Student: How does a binder hold on to a helical surface where acidic side chains surround patches of tyrosine, leucine and threonine, with a few basic residues mixed in?

Tutor: It has to cover the nonpolar patches while leaving charged groups with partners or access to water. Our target is a four helix bundle protein from Eubacteriales, and our binder a 65-residue minibinder. Every structure and change in binding here is a computed prediction, not an observation.

Student: The target sequence is MAVYKSRRKDAAAQFVADARELRKATVRIARKFPASYKYVTTGPLLQLASEVYMNALKGNSIYVHKDMSERDYELRHRYLAAATASADALLGEITFCYELVDDGNNFFRNKEEYERTFQTWTTLANNALSRLRGVMDSDKRRWNGYMRDRKAKTP

The starting binder is VRRYLTRAENRAQKRRLAPLVRRAVEEGITMSAFTRRHGFTRSERYTYLNLRIKFRLAYYAAQRR

Structure prediction before any mutation:
């Protein structure tokens, strides 16, 4: 089952994988825009995609567990919040790029091609954003539970 | 501080916007023109985008038959 295992080898770090795929797609798609759009959109797009992935990595380096310090929880939260903010902003930039192409600045071969491109791109962005929000919500629920358990068990 | 919809709120927004988006696609209105006249929130604009893409791709798939 090595092939199946390699395809699903890190379910615990799925938000990192989603951020990585979003960044790869952003690099690939931003290259397709004409030079005039690259200067206006490419820099912000690539920076936002990098921030999503880099902050997801930093957050993932801090493990959530019952004995974690409040300082470590807050640091992990700050990284994941930064990744989430960048993912949300990236979705906004993707939407702006779509409006430009849809307004008559279509630089793809045809309309179906850009619709498919933006479908893939927005799907990846939404996946990463939704995953990051879910992890932050799960982290908060776990942290609140740990705090309640500590108070109940403190001699 | 919360800045995004719950899953249920998102589903309700999608259900509410779907007939508007379908009509706009059928009429050939650009996304910019439609969102400008409706004053969409950020989340509504994202929902509109996703629905618009879905409906237009379904149209192109139907034409290939």
């Amino acid at each position: 089952m090595a092939v199946y295992k390699s395809r699903r080898k890190d379910a615990a770090a799925q938000f990192v994988a989603d951020a990585r795929e979003l960044r790869k797609a952003t690099v690939r798609i931003a290259r397709k825009f004409p030079a005039s759009y690259k200067y206006v959109t490419t820099g912000p797009l690539l920076q936002l995609a990098s921030e999503v992935y880099m902050n997801a990595l930093k957050g993932n380096s801090i493990y959530v567990h019952k004995d974690m310090s409040e300082r470590d929880y807050e640091l992990r939260h700050r990284y994941l919040a930064a990744a989430t903010a960048s993912a949300d902003a990236l979705l906004g930039e993707i939407t702006f790029c779509y409006e430009l192409v849809d307004d008559g600045n279509n630089f793809f071969r045809n309309k179906e091609e850009y619709e498919r491109t933006f479908q893939t791109w927005t799907t990846l962005a939404n996946n990463a954003l939704s995953r990051l929000r879910g992890v932050m919500d799960s982290d908060k629920r776990r942290w609140n539970g740990y705090m309640r358990d500590r108070k109940a068990k403190t001699p | 501080v919360r800045r995004y919809l719950t899953r249920a709120e998102n589903r309700a927004q999608k259900r509410r916007l779907a007939p508007l988006v379908r009509r706009a696609v059928e009429e050939g209105i650009t996304m910019s023109a439609f969102t400008r006249r409706h004053g969409f929130t950020r989340s509504e604009r994202y929902t509109y985008l996703n629905l618009r893409i879905k409906f237009r791709l379904a149209y192109y798939a139907a034409q290939r038959r």

Each candidate is compared with the reference, the best design so far. What about tyrosine 4 to arginine with arginine 56 to glutamine?

Tutor: The binder's Tyr4, in a loop, rests against the target's Arg133. Arg56, on the binder's third helix, forms salt bridges with the target's Asp102 and Glu115 and a hydrogen bond to Tyr114. Predicted binding is weaker. Gln56 still touches Glu115 but loses those bonds, while Arg4 puts positive charge beside Arg133. Either could hurt.

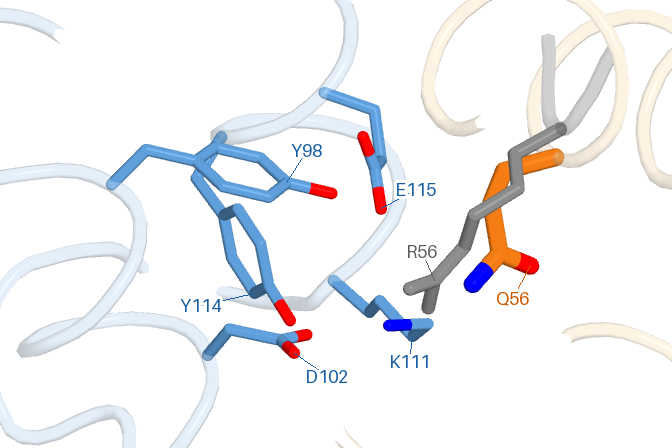
Arginine 56 to glutamine near the target's Asp102, Tyr114 and Glu115, with the old side chain gray, the new one orange and target residues blue. The close-ups each come from a single predicted structure, whose polar contacts are dashed; the text follows the consensus of the predictions, so the two can differ.

Student: And arginine 45 to lysine with tyrosine 46 to leucine?

Tutor: Both are on the third helix. Arg45 lies against the target's Thr95; Tyr46 covers Leu91, Gly92 and Thr95 and hydrogen-bonds to the target backbone. This candidate is expected to be a stronger binder and becomes the reference. Lys45 keeps Thr95 and adds a salt bridge to Glu99, while Leu46 touches only Leu91. The new charge pair or the leucine-to-leucine fit may outweigh the lost hydrogen bonds.

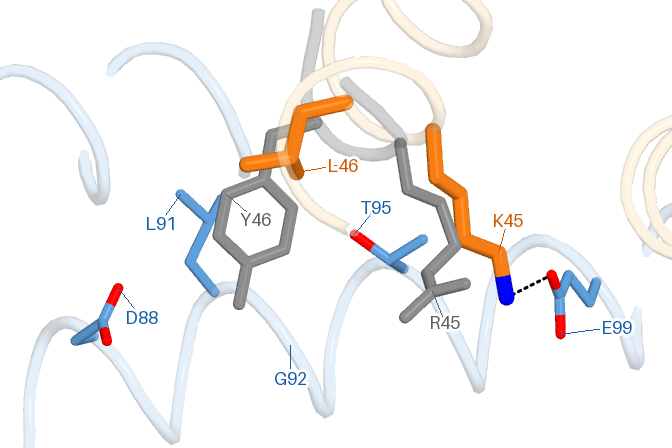
Arginine 45 to lysine and tyrosine 46 to leucine, with the target's Leu91, Thr95 and Glu99.

Student: How does threonine 30 to histidine fare with arginine 42 to aspartate?

Tutor: Thr30, in a loop, grazes the target's Asp102 and Asp103. Arg42, on the third helix, bonds to both the carboxylate and the backbone of Asp88. Predicted binding is much weaker. His30 gains a hydrogen bond to the Asp102 backbone, but Asp42 has no lasting contact. Putting an acid near another acid is the likelier culprit.

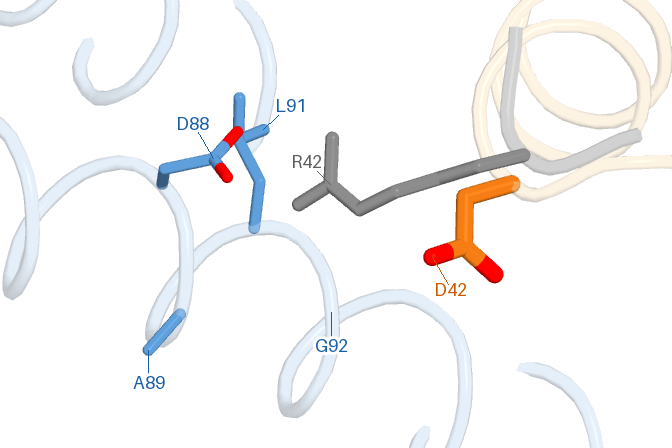
Arginine 42 to aspartate, near the target's Asp88 and Leu91.

Student: Suppose we change arginine 52 to leucine and tyrosine 60 to threonine.

Tutor: Further along that helix, Arg52 leans on and hydrogen-bonds to the target's Tyr98 and pairs with Asp102. Tyr60 lies across Lys111 and Glu112. We expect a weaker binder. Leu52 hardly reaches Tyr98, and Thr60 only brushes Glu112. Both seem too short, although the binder's Arg56 picks up bonds to Tyr98 and Asp102.

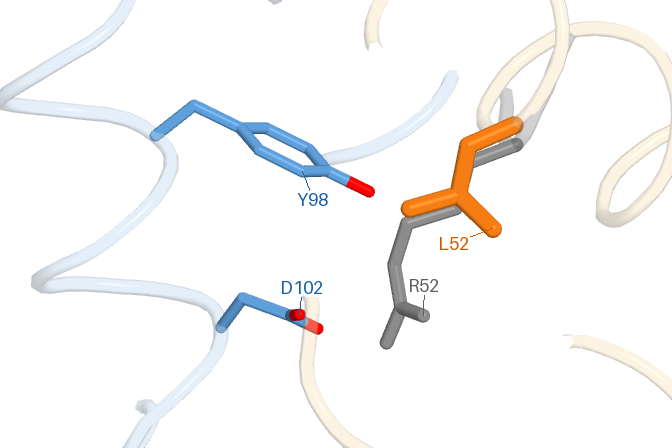
Arginine 52 to leucine, with the target's Tyr98 and Asp102.

Student: What of phenylalanine 55 to tyrosine with tyrosine 60 to methionine?

Tutor: Phe55, also on the third helix, has no stable target contact, and Tyr60 has Lys111 and Glu112. Predicted binding is stronger, so both edits enter the reference. Tyr55 stays clear of the target, whereas Met60 adds Glu115 and the binder's Arg56 gains a salt bridge to Asp102. Flexible methionine may settle well along the carbon stems of charged side chains, though an indirect effect of Tyr55 is possible.

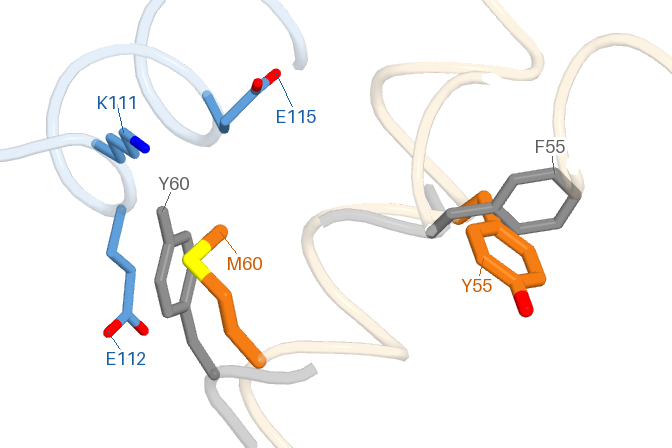
Tyrosine 60 to methionine and phenylalanine 55 to tyrosine, with the target's Lys111, Glu112 and Glu115.

Student: Take serine 32 to histidine with arginine 56 to glutamine.

Tutor: Ser32, on the second helix, touches the target's Glu99 and hydrogen-bonds to Asp103. Arg56 now bonds to Tyr98 as well as Asp102, Tyr114 and Glu115. The candidate is expected to be a far weaker binder, and its position on the target is too uncertain to read contacts. Crowding by histidine could compound the loss of arginine's charge.

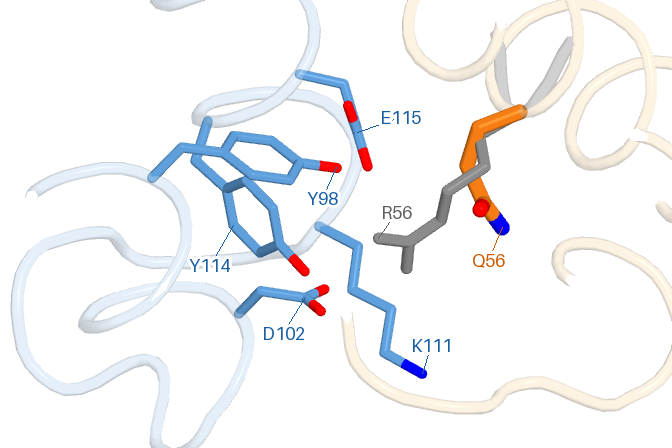
Arginine 56 to glutamine, with the variant laid onto the earlier design's pose near the target's Tyr98, Asp102 and Glu115.

Student: And leucine 49 to methionine with leucine 57 to isoleucine?

Tutor: On the third helix, Leu49 sits against the target's Thr95 and Tyr98, and Leu57 against Glu115, Arg116 and Gln119. Predicted binding is essentially unchanged, and the reference stays. Each replacement keeps the same neighbours, which suggests that similar nonpolar bulk serves about equally well.

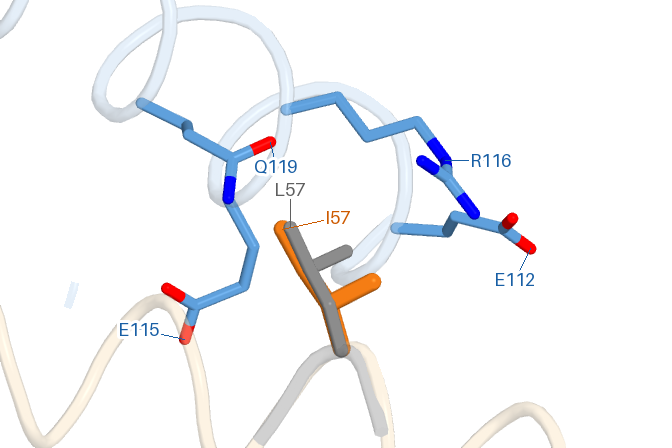
Leucine 57 to isoleucine, with the target's Glu115, Arg116 and Gln119.

Student: What happens with serine 32 to glutamine and leucine 57 to valine?

Tutor: Ser32 supplies the hydrogen bond to the target's Asp103, and Leu57 covers Glu115, Arg116 and Gln119. Predicted binding is far weaker, with no dependable placement of the binder. Glutamine may be too long for its spot or valine too short; the pair cannot tell us which.

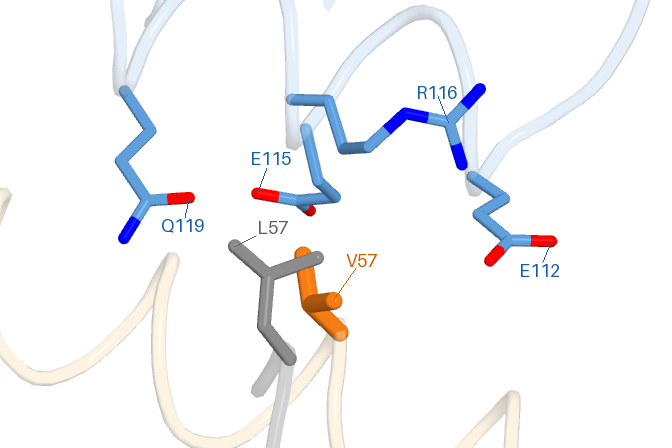
Leucine 57 to valine, near the target's Glu115, Arg116 and Gln119.

Student: How about arginine 42 to glutamate with lysine 45 to methionine?

Tutor: These form salt bridges with the target's Asp88 and Glu99 respectively, and Lys45 also touches Thr95. A much weaker binder is expected. Glu42 makes no persistent contact and Met45 merely skims Glu99. Stripping positive charge from opposite this acidic helix probably explains it.

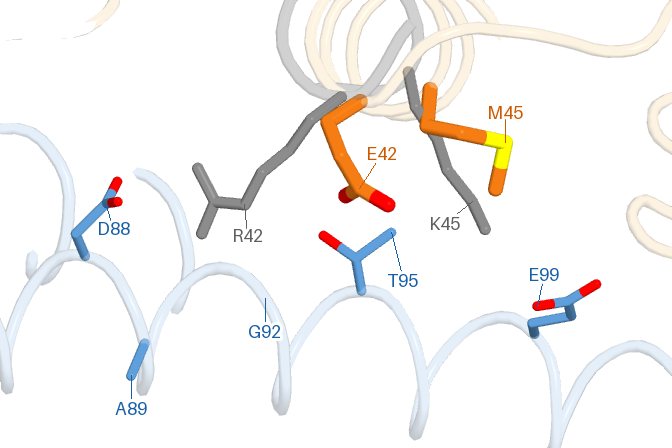
Arginine 42 to glutamate and lysine 45 to methionine, with the target's Asp88, Thr95 and Glu99.

Student: What does leucine 57 to tyrosine do alone?

Tutor: Leucine lies among the target's Glu115, Arg116 and Gln119. With tyrosine, predicted binding is much weaker, and no reliable arrangement of the complex emerges. This edit alone is responsible, perhaps because a broad, rigid ring cannot fit there.

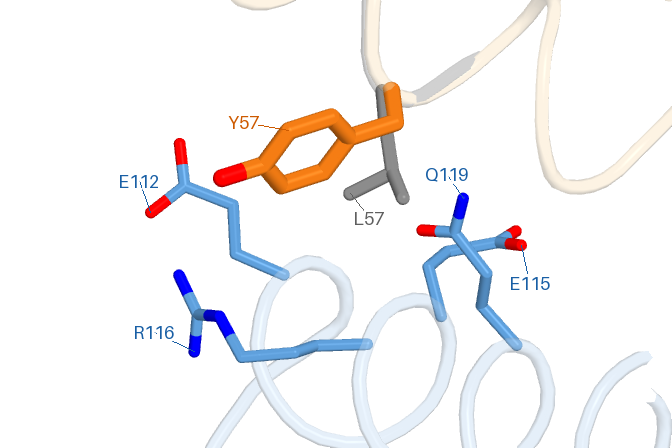
Leucine 57 to tyrosine, near the target's Glu115, Arg116 and Gln119.

Student: And tyrosine 4 to arginine with serine 32 to lysine?

Tutor: Tyr4 meets the target's Arg133, and Ser32 meets Glu99 and Asp103. This is expected to be a weaker binder. Arg4 again faces a like charge, and Lys32 scarcely touches Asp103, losing serine's hydrogen bond. A positive charge apparently helps little unless its geometry lets it pair with the nearby acid.

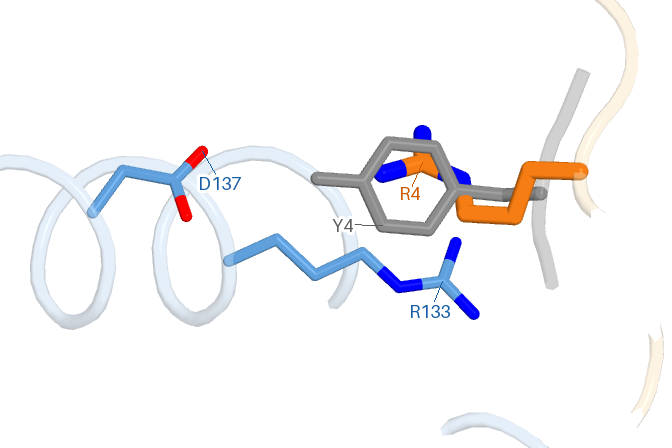
Tyrosine 4 to arginine, with the target's Arg133 and Asp137.

Student: Consider leucine 49 to isoleucine with methionine 60 to valine.

Tutor: Leu49 covers the target's Thr95 and Tyr98; Met60 spans Lys111, Glu112 and Glu115. Predicted binding is far weaker, and where the binder sits is uncertain. Both new residues branch next to the backbone, which suits helices less well, and valine lacks methionine's reach. Those are possible causes only.

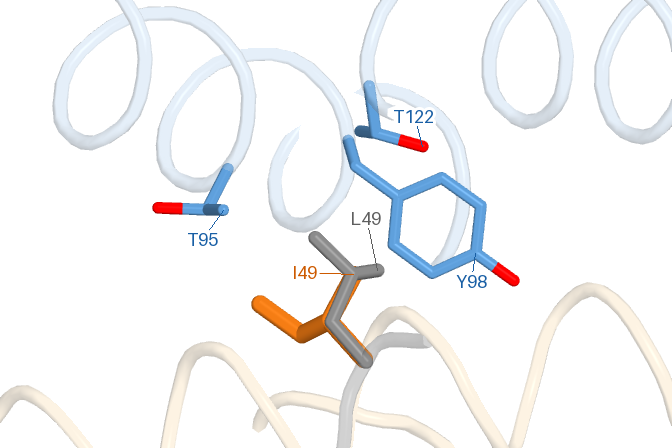
Leucine 49 to isoleucine, near the target's Thr95, Tyr98 and Thr122.

Student: What about leucine 46 to isoleucine with arginine 56 to threonine?

Tutor: Leu46 touches the target's Leu91, and Arg56 links Asp102, Glu115, Tyr98 and Tyr114. The expectation is a much weaker binder. Ile46 keeps Leu91, but Thr56 only rests on Glu115, without salt bridges or hydrogen bonds. That loss is the more evident explanation.

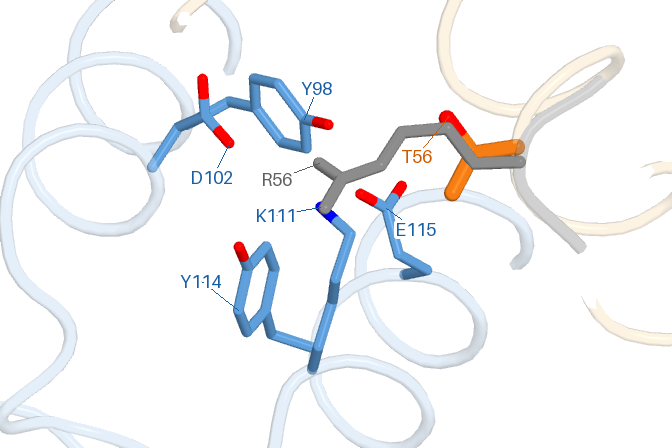
Arginine 56 to threonine, with the target's Tyr98, Asp102, Tyr114 and Glu115.

Student: And arginine 42 to lysine with leucine 49 to isoleucine?

Tutor: Arg42 holds the target's Asp88 by side chain and backbone, while Leu49 meets Thr95 and Tyr98. Predicted binding is much weaker. Lys42 keeps the salt bridge but drops the backbone bond, and Ile49 keeps its neighbours. Elsewhere, the binder's Arg52 stops leaning on Tyr98 and Arg56 loses Tyr114. These modest changes do not fully explain so large a drop.

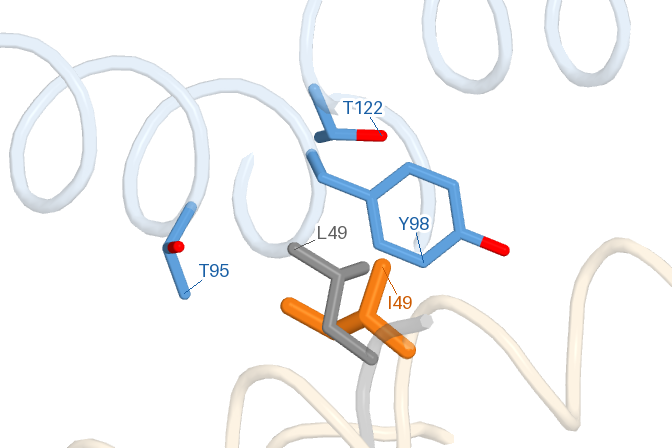
Leucine 49 to isoleucine, with the target's Thr95, Tyr98 and Thr122.

Student: Suppose we pair arginine 42 to threonine with arginine 56 to tyrosine.

Tutor: Arg42 pairs with the target's Asp88, and Arg56 with Asp102 and Glu115. The result is expected to be a far weaker binder. Thr42 loses regular contact, Tyr56 lies against Lys111 and Glu115, and the binder's Met60 loses Glu112 and Glu115. The ring's contacts seem a poor substitute for charge pairing.

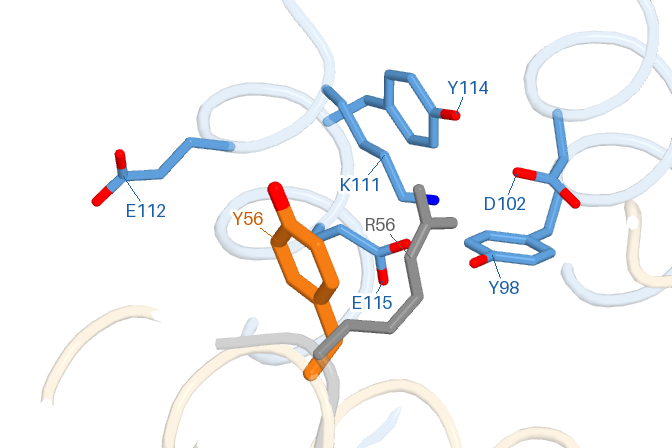
Arginine 56 to tyrosine, with the target's Asp102, Lys111 and Glu115.

Student: What about leucine 57 to arginine by itself?

Tutor: Leucine's neighbours on the target are again Glu115, Arg116 and Gln119. Predicted binding is weaker. Arg57 keeps them and even hydrogen-bonds to Gln119, but brings its charge close to Arg116. That repulsion plausibly costs more than the bond returns.

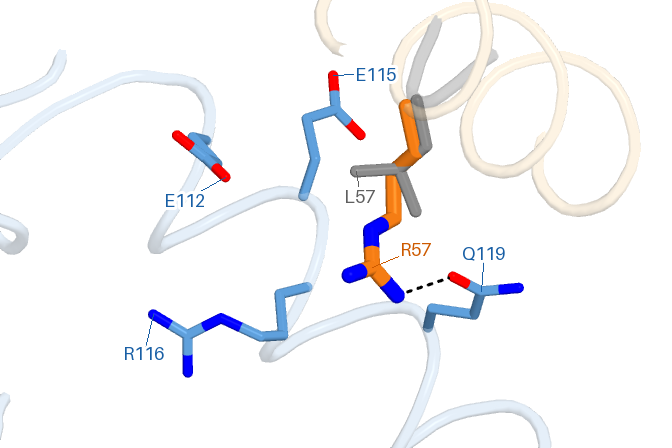
Leucine 57 to arginine, with the target's Glu115, Arg116 and Gln119.

Student: And methionine 31 to phenylalanine?

Tutor: Met31, on the second helix, touches the target's Tyr98 and Glu99, and its backbone hydrogen-bonds to Asp102. Predicted binding is stronger, making this the reference. Phe31 keeps all that and also lies against Thr95 and Asp102. The edit stands alone, and the wider ring probably helps by covering more of the patch around Tyr98.

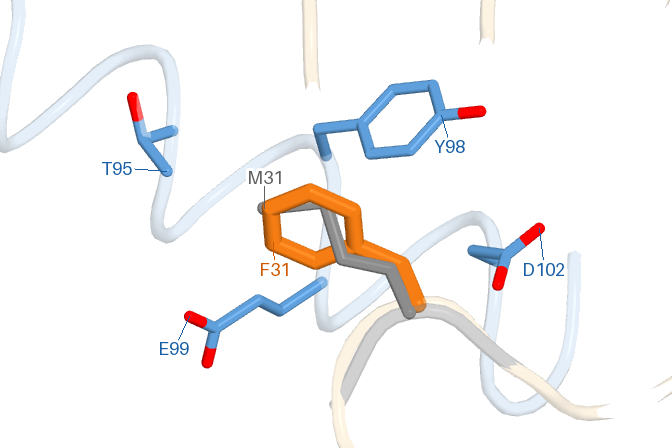
Methionine 31 to phenylalanine, with the target's Thr95, Tyr98, Glu99 and Asp102.

Student: Which design is best overall?

Tutor: That one, which is expected to be a far stronger binder than the start. It carries Phe31, Lys45, Leu46, Tyr55 and Met60, and its sequence is VRRYLTRAENRAQKRRLAPLVRRAVEEGITFSAFTRRHGFTRSEKLTYLNLRIKYRLAYMAAQRR

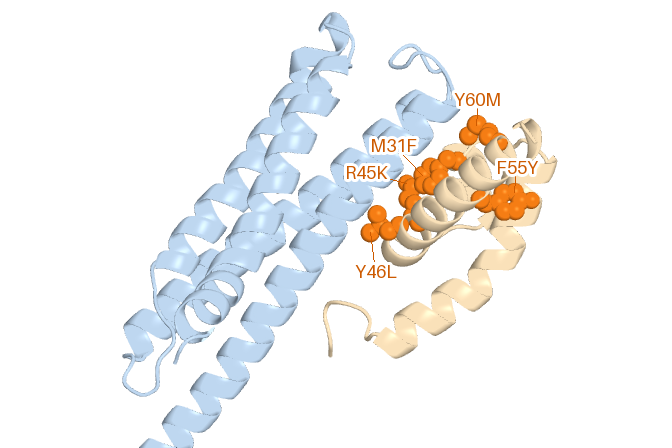
The whole final complex, with the target pale blue, the binder pale orange and side chains that differ from the start as orange spheres.

Student: So what does this target want from a binder?

Tutor: The predictions favor a nonpolar core flanked by well-placed positive charges. The binder's Phe31, Leu49 and Ile53 gather around the target's Tyr98, with Leu46 against Leu91. Arginine suits position 42 opposite Asp88, position 52 opposite Asp102, and position 56 between Asp102 and Glu115, while Lys45 reaches Glu99. Small, polar Ser32 serves Asp103. Position 57 suits a leucine-sized nonpolar side chain, and position 60 a long, flexible one such as methionine.

The predictions clearly disfavor tyrosine or arginine at 57. Because the other evidence comes from paired edits, it argues more tentatively against replacing Arg42, Arg52 or Arg56, enlarging Ser32, putting isoleucine at 49, shortening position 60, or setting an arginine at 4 beside the target's Arg133.